The target is a sulfur carrier protein from Methanosarcinaceae, a member of a family of small proteins that carry sulfur on a C-terminal glycine.

Target sequence: MKVTLHSGKTEELEIGHLTVEKLLQSLKISQGEVLVVLDGEIIPEDYVLCNSDEIRIIHVVFGG

The site is a mostly greasy strand surface (V34, L35, V36, V37, I58) with charged R56 at its edge. Around it lie a loop running from G40 to D46 and the tail, V60 to G64, where F62 stands out.

The binder is a 92-residue helical minibinder.

Starting sequence: GNEEEEELERLYEILRLLHKAMKSSRIRRLFRRYMKREYGVSEEEGESKFQKLYRAIEAVEDGDFETIREIYGNPDIMRLVRIMVRVVRRAQ

The two are predicted to dock like this:
Amino acid sequence: MKVTLHSGKTEELEIGHLTVEKLLQSLKISQGEVLVVLDGEIIPEDYVLCNSDEIRIIHVVFGG
Amino acid sequence: GNEEEEELERLYEILRLLHKAMKSSRIRRLFRRYMKREYGVSEEEGESKFQKLYRAIEAVEDGDFETIREIYGNPDIMRLVRIMVRVVRRAQ
């Protein structure tokens, strides 16, 4: 599975079948601070990912 | 500076994603329920807030950073953006 992080860094992972929530926990990313995108759509925390999926992680905290 | 431009680009991407999600009647219903539960507003006021956000996002066109900047500088709209993000992230 290919994961594109907020920094633009791409990681390749072997996950089997994992929820978005479990993936974020393994990456040590707070799920309250991000959105996860698959195929141009936001996917929820309980969505089950597989190794063929390509996702992007977007931080949703705005400064000012 | 450069941080504001990066935030505007990130906001644009988020707004485009939210626009797509907000076409769902389920997301609309969950937003009204969240507003009622968390802020004590009526179903009618929750719908009004949903439509206010939807119209603001719908007005954003490709490369329209002036409109995105107006949204970024509007605390009422940005509050609704943050609420919708929470609703969509937790949708099941």
């Amino acid at each position: 599975m290919k994961v594109t992080l907020h920094s633009g860094k791409t990681e390749e992972l072997e996950i089997g079948h994992l929820t978005v929530e479990k993936l974020l926990q393994s990456l040590k990313i707070s799920q309250g601070e991000v959105l996860v995108v698959l195929d141009g759509e936001i996917i929820p925390e309980d969505y089950v990912l597989c190794n063929s999926d390509e996702i992007r992680i977007i931080h949703v905290v705005f400064g000012g | 500076g450069n941080e504001e431009e990066e935030e505007l680009e990130r906001l644009y991407e988020i707004l485009r994603l939210l626009h797509k999600a907000m076409k769902s009647s389920r997301i609309r219903r969950l937003f009204r329920r969240y507003m009622k539960r968390e802020y004590g507003v009526s179903e009618e006021e929750g719908e009004s807030k949903f439509q206010k956000l939807y119209r603001a996002i719908e007005a954003v066109e490709d490369g329209d950073f002036e409109t995105i900047r107006e949204i970024y500088g509007n605390p009422d709209i940005m509050r609704l953006v943050r609420i919708m993000v929470r609703v969509v992230r937790r949708a099941q």

In the starting model, helix 1 does much of the work. R10 hydrogen-bonds to the backbone of the target's H59 and V61, E13 pairs with R56, K20 pairs with E41, and L11, I14 and L17 cover greasy residues. Helix 5 adds V85 against L35 and V60, and V88 against I42. Y72, on helix 4, meets F62.

Every structure and every outcome here is computed: a prediction model's confidence in the interface stands in for binding, and nothing has been measured in a lab. Each step alters the incumbent, the best design so far, and a variant predicted to be better takes its place.

## Step 1: L11, E13 and L18

Is the L11I + E13N + L18R variant, with all three changes on helix 1, worse at binding than the incumbent?

Result: Yes, it is predicted to be far worse, and the incumbent stays.

In the incumbent, L11 sits against the target's F62, E13 pairs with R56 and touches I58, and L18 only grazes I42. The variant has no dependable modelled placement, so its new contacts can't be read. Asparagine is uncharged, so losing the pairing with R56 is one likely cost, but the three changes can't be separated.

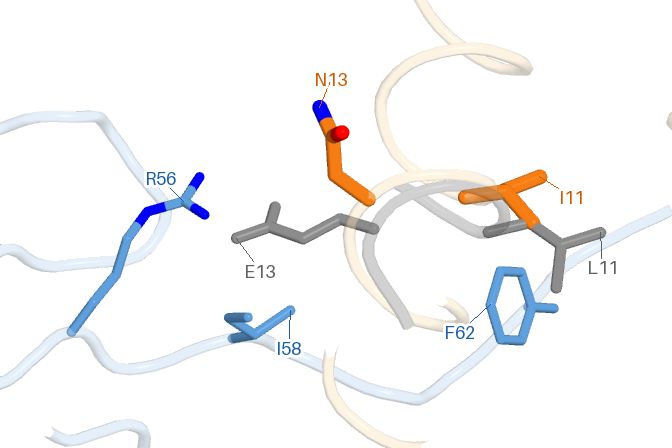
Binder changes L11I and E13N near target residues R56, I58 and F62, with the old side chains gray, the new ones orange and the target blue, laid onto the earlier pose. Dashes in these pictures mark polar contacts in a single prediction; some don't hold up in repeat predictions, and the text doesn't count them.

## Step 2: E5 and R89

Determine whether binding rises after E5R + R89M, one change on helix 1 and one on helix 5.

Result: Yes, it is predicted to rise, and this variant becomes the incumbent.

Residue 5 has no steady target contact before or after. R89 starts out against Q31, with a hydrogen bond to that residue's backbone. M89 instead lies against L35 and V36, and its backbone hydrogen-bonds with the backbone of E45. A greasy side chain probably suits this greasy strand better than a charged one, though E5R came along too.

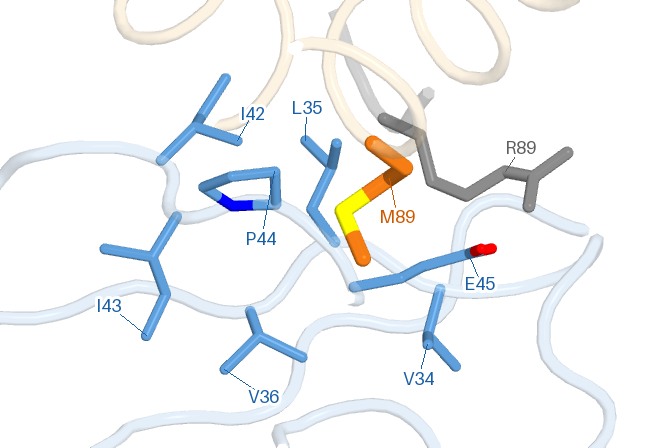
Binder change R89M among target residues V34, L35, V36, I42, I43, P44 and E45.

## Step 3: R10, R82 and R90

Assuming the R10T + R82N + R90S variant were built, would it beat the incumbent at binding the target?

Result: Probably not; it is predicted to fall short, and the incumbent stays.

R10 lies along I58 and F62 and hydrogen-bonds to the backbone of H59 and V61. T10 keeps only F62. The other two positions touch the target lightly, R82 at V60 and R90 at E45, and still do after the changes. The likeliest cause is threonine's small size, which leaves much of arginine's contact unfilled.

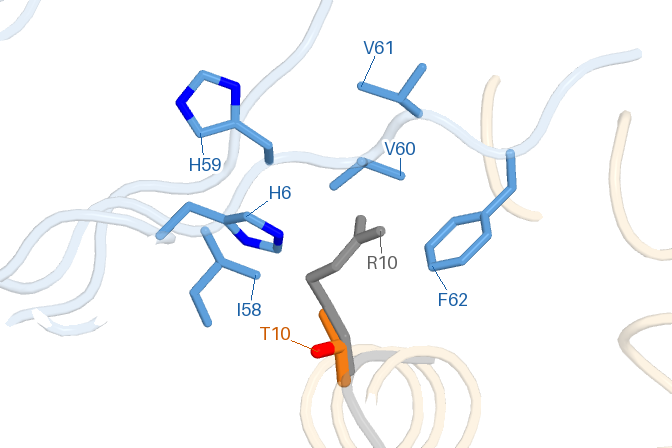
Binder change R10T near target residues H6, I58, H59, V60, V61 and F62.

## Step 4: E7 and L17

Quick sanity check on E7D + L17A, both on helix 1: gain, loss, or wash?

Result: A loss, and a large one by prediction; the incumbent stays.

L17 covers V37 and I42, while A17 reaches only I42. At position 7 the acid is kept but shortened, and D7 actually sits more firmly against F62 than E7 did. The loss therefore probably owes more to alanine covering less greasy surface, although neither change was tried alone.

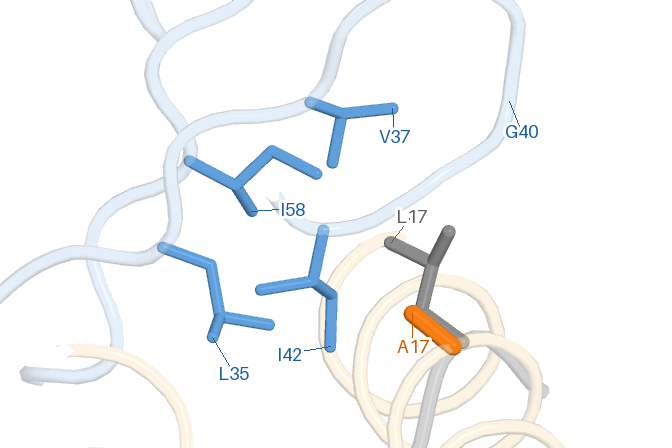
Binder change L17A near target residues L35, V37, G40, I42 and I58.

## Step 5: R10, L17, R82 and R90

Is binding lost with R10L + L17F + R82T + R90M?

Result: Yes, binding is predicted to decline sharply, and the incumbent stays.

The model finds no trustworthy placement, so only the old contacts can be discussed. R10 holds the backbone of H59 and V61, and L17 fills the space by V37 and I42. Leucine can't form arginine's side-chain hydrogen bonds, which may be part of the problem. Phenylalanine at 17 may add to it, and the two can't be told apart.

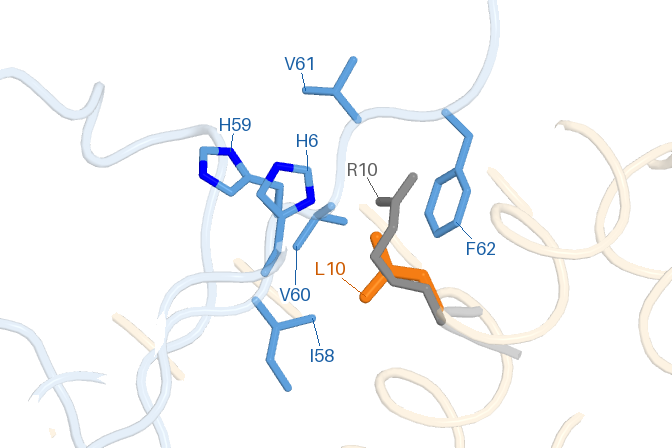
Binder change R10L near target residues H6, I58, H59, V60, V61 and F62, laid onto the earlier pose.

## Step 6: E7, R10, E13 and L17

Is the E7Q + R10K + E13N + L17M variant, changed only on helix 1, worse at binding than the incumbent?

Result: Yes, it is predicted to be far worse, so the incumbent is unchanged.

Each swap looks mild on paper, yet the modelled placement is lost. Two of the four remove a negative charge: E7, which lightly meets F62 and G63, and E13, which pairs with R56. Losing the charge opposite R56 is a plausible cost. R10K keeps its charge and L17M stays greasy, but the set can't show whether either is harmless.

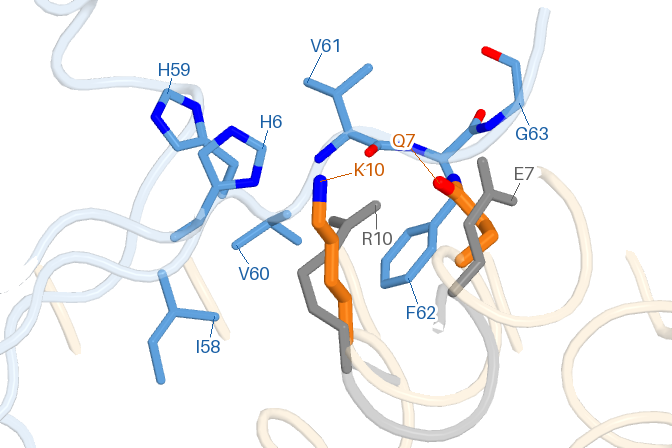
Binder changes R10K and E7Q near target residues H6, I58, H59, V60, V61, F62 and G63, laid onto the earlier pose.

## Step 7: S25, R90 and A91

Determine whether binding rises after S25A + R90A + A91P, one change on helix 2 and two near the C-terminus.

Result: Yes, it is predicted to rise, and this variant is the new incumbent.

Residue 25 has no steady target contact either way. Position 90 trades a light touch on E45 for one on P44. A91 merely brushes P44 and D46, whereas P91 rests properly against D46. Next door, the unchanged Q92 now meets P44, and its backbone hydrogen-bonds to D46. Proline's larger side chain may help fill this edge, but the credit belongs to the set.

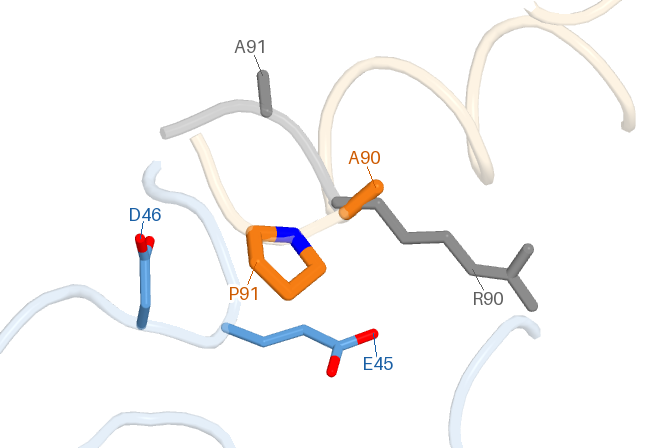
Binder changes A91P and R90A near target residues E45 and D46, with the old binder laid onto the new pose.

## Step 8: R86 and P91

Assuming the R86E + P91E variant were built, would it beat the incumbent at binding the target?

Result: Probably not; it is predicted to fall far short, and the incumbent stays.

P91 sits against D46, and R86 on helix 5 lightly touches G32. With both changed to glutamate, the model has no reliable placement. A negative charge at 91 would face the negative D46, so repulsion is a reasonable suspect, though R86E reverses a charge as well.

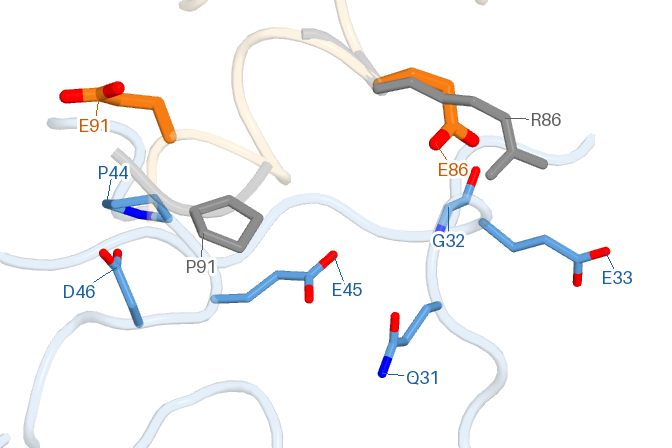
Binder changes P91E and R86E near target residues Q31, G32, E33, P44, E45 and D46, laid onto the earlier pose.

## Step 9: E13 and L17

Quick sanity check on E13R + L17V: gain, loss, or wash?

Result: A loss, again predicted to be large; the incumbent stays.

E13 pairs with R56, and R13 puts a second positive charge beside it. V17, though smaller than leucine, still touches V37 and I42. There are even new contacts: E7 meets F62, and K20 hydrogen-bonds to the backbone of G40. These don't rescue the variant, and repulsion at R56 is the likeliest reason.

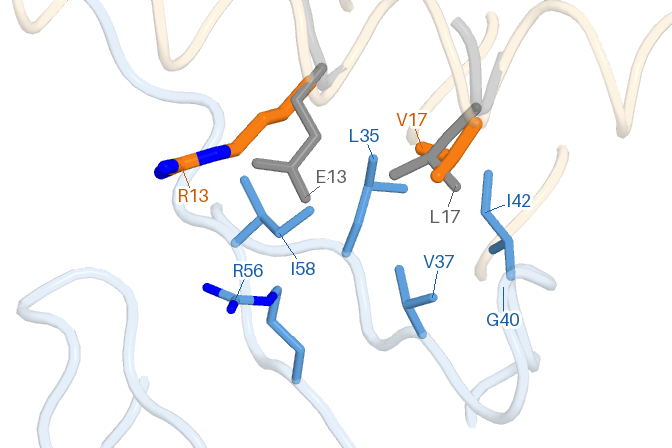
Binder changes L17V and E13R near target residues L35, V37, G40, I42, R56 and I58.

## Step 10: E9, S48 and V88

Is binding lost with E9L + S48R + V88A?

Result: No, it is predicted to be preserved; with no gain, the incumbent stays.

Residues 9 and 48 have no steady target contact before or after. On helix 5, A88 still meets I42 as V88 did, so alanine seems large enough here. Elsewhere, E7 gains F62 and R10 gains H59, while Y72 loses its hydrogen bond to the backbone of G63.

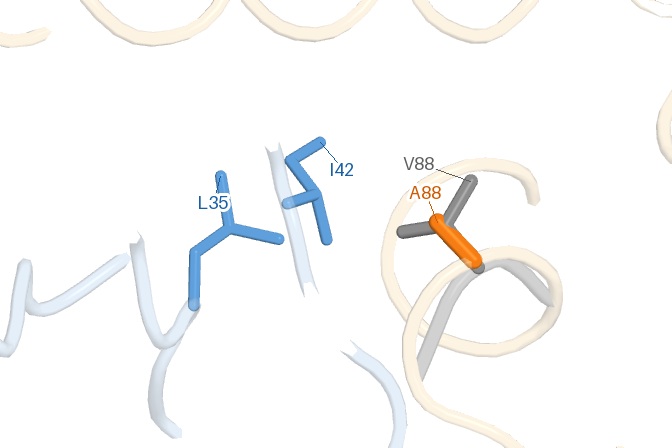
Binder change V88A near target residues L35 and I42.

## Step 11: R10, L11, A21 and Y72

Is the R10E + L11A + A21I + Y72F variant worse at binding than the incumbent?

Result: Yes, it is predicted to be far worse, and the incumbent stays.

R10 now touches H6, I58 and F62 and bonds to the backbone of H59 and V61. E10 keeps only faint contact with H6, I58 and H59. A11 and F72 both stay on F62, but F72 lacks the hydroxyl and loses the bond to the backbone of G63. I21 gains I42, while I14 loses L35 and K20 no longer lies against E41. Reversing the charge at position 10 is the leading suspect, not a proven one.

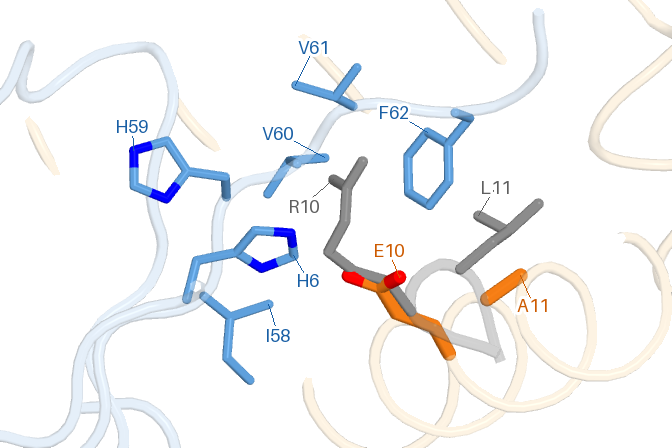
Binder changes R10E and L11A near target residues H6, I58, H59, V60, V61 and F62.

## Step 12: L11, I14 and L18

Determine whether binding rises after L11F + I14Y + L18R, all on helix 1.

Result: No, it is predicted to fall a long way, and the incumbent stays.

L11 covers F62, I14 touches L35, I58, V60 and F62, and L18 grazes I42. The variant's placement is too uncertain to read. Phenylalanine and tyrosine are bulkier than the residues they replace, so crowding is possible. L18R may also contribute, as it may have in step 1.

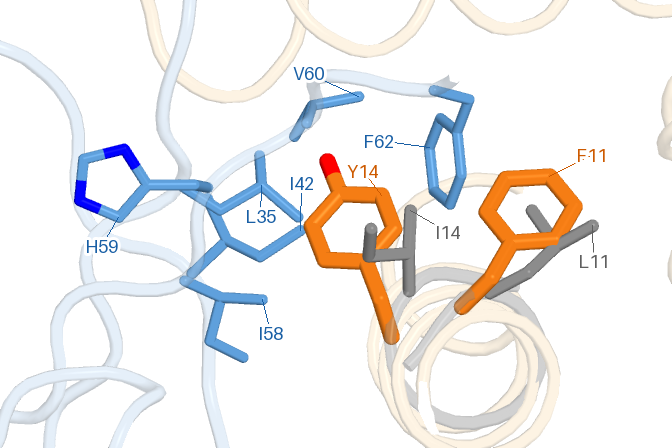
Binder changes I14Y and L11F near target residues L35, I42, I58, H59, V60 and F62, laid onto the earlier pose.

## Step 13: Y72, V88 and A90

Assuming the Y72A + V88A + A90S variant were built, would it beat the incumbent at binding the target?

Result: Probably not; the two are predicted to be about even, so the incumbent stays.

Y72 covers F62 and bonds to the backbone of G63, and A72 loses both. A88 again keeps I42, and S90 touches P44 and E45 only lightly. The contacts don't explain why losing the tyrosine costs so little.

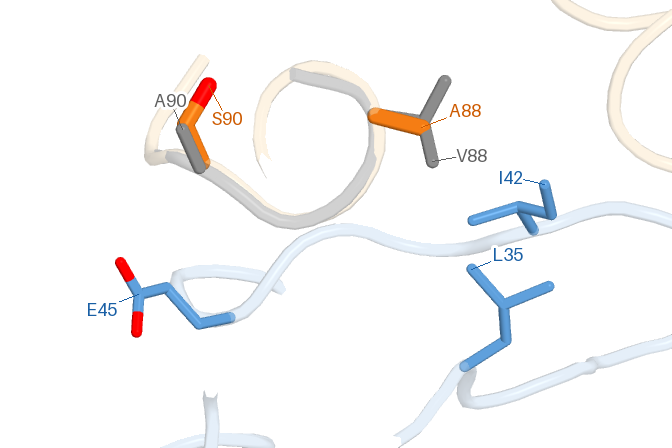
Binder changes V88A and A90S near target residues L35, I42 and E45.

## Step 14: Y72 and Q92

Quick sanity check on Y72N + Q92R: gain, loss, or wash?

Result: A wash, by prediction, and the incumbent stays.

N72 only skims F62 and G63. R92 still sits against P44 and keeps the hydrogen bond to D46, which comes from the binder's backbone and so need not depend on the side chain. M89 also gains contact with E45, which may offset some of what is lost at 72.

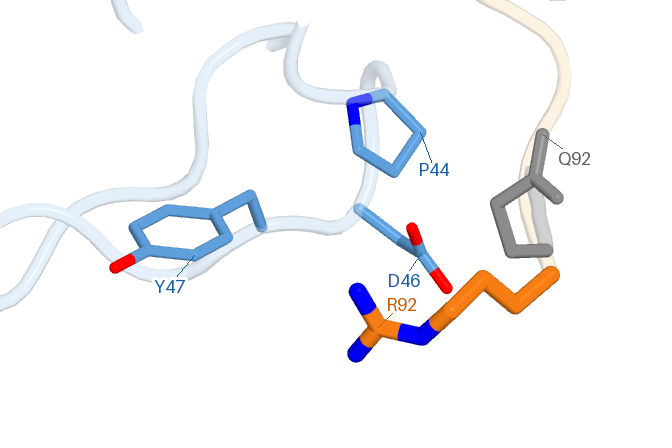
Binder change Q92R near target residues P44, D46 and Y47.

## Step 15: I57, G73, V85 and V88

Is binding lost with I57V + G73R + V85A + V88A?

Result: No, it is predicted to be gained, and this variant becomes the incumbent.

Residues 57 and 73 have no steady target contact. A85 keeps L35 and V60, and A88 keeps I42, despite their smaller size. Around them, M89 gains I42, E7 gains F62, and Y72 swaps its bond to the backbone of G63 for contact with G64. Smaller neighbors may give M89 more room, but the changes were not tested separately.

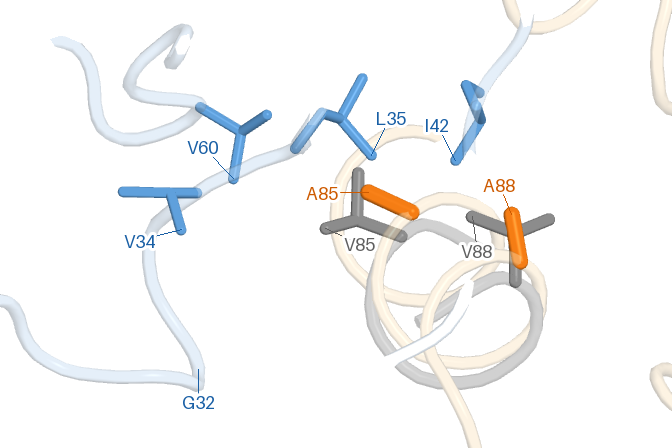
Binder changes V85A and V88A near target residues G32, V34, L35, I42 and V60.

## Step 16: L11, K36 and Y72

Is the L11Q + K36R + Y72A variant worse at binding than the incumbent?

Result: Yes, it is predicted to be worse, and the incumbent stays.

Q11 and A72 both still touch F62, but A72 loses G64. Residue 36 has no steady target contact. The wider damage is on helix 1, where E7 loses F62 and R10 loses both I58 and F62. Polar glutamine is probably a poorer partner for F62 than leucine, though Y72A may share the blame.

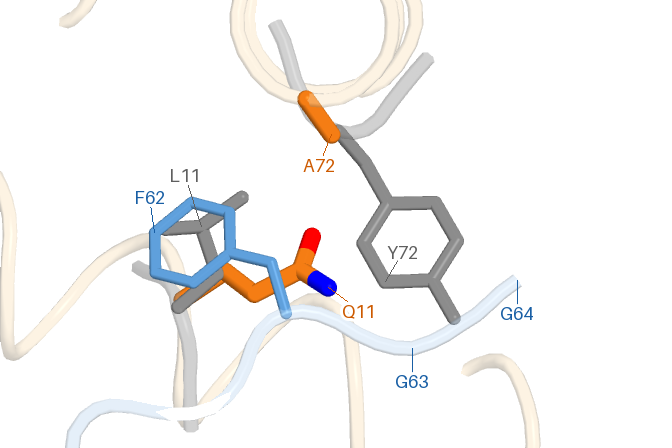
Binder changes Y72A and L11Q near target residues F62, G63 and G64.

## The overall best

The best design is the one from step 15, predicted to be far better than the start. It carries E5R, S25A, I57V, G73R, V85A, V88A, R89M, R90A and A91P.

Final sequence: GNEEREELERLYEILRLLHKAMKSARIRRLFRRYMKREYGVSEEEGESKFQKLYRAVEAVEDGDFETIREIYRNPDIMRLVRIMARVAMAPQ

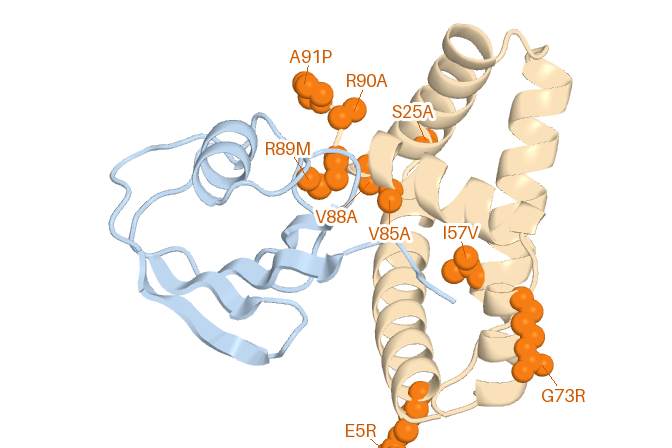
The whole final complex, with the target pale blue, the binder pale orange and the side chains that differ from the start shown as orange spheres.

## What this target wants from a binder

The predictions favor leaving the contact face of helix 1 alone. Position 10 wants arginine, lying by I58 and F62 and bonded to the backbone of H59 and V61: threonine, leucine, lysine and glutamate all came with losses. Position 13 wants a negative charge for R56, since asparagine and arginine both appeared in losing sets. Position 17 favors leucine against V37 and I42, and position 11 favors leucine against F62. No replacement at either avoided a loss, but each had company, so the doubt remains.

Helix 5 asks for something different: small greasy residues at 85 and 88, and a long greasy one at 89, over L35, V36 and I42. Alanine at 88 was tolerated or better each time. Near D46, proline at 91 looks favorable.

Position 72 is more forgiving, since alanine and asparagine each appeared in an even result, though alanine also appeared in a loss. What to avoid is positive charge beside R56, probably negative charge beside D46, and, more tentatively, arginine at 18 or bulky aromatics at 11 and 14.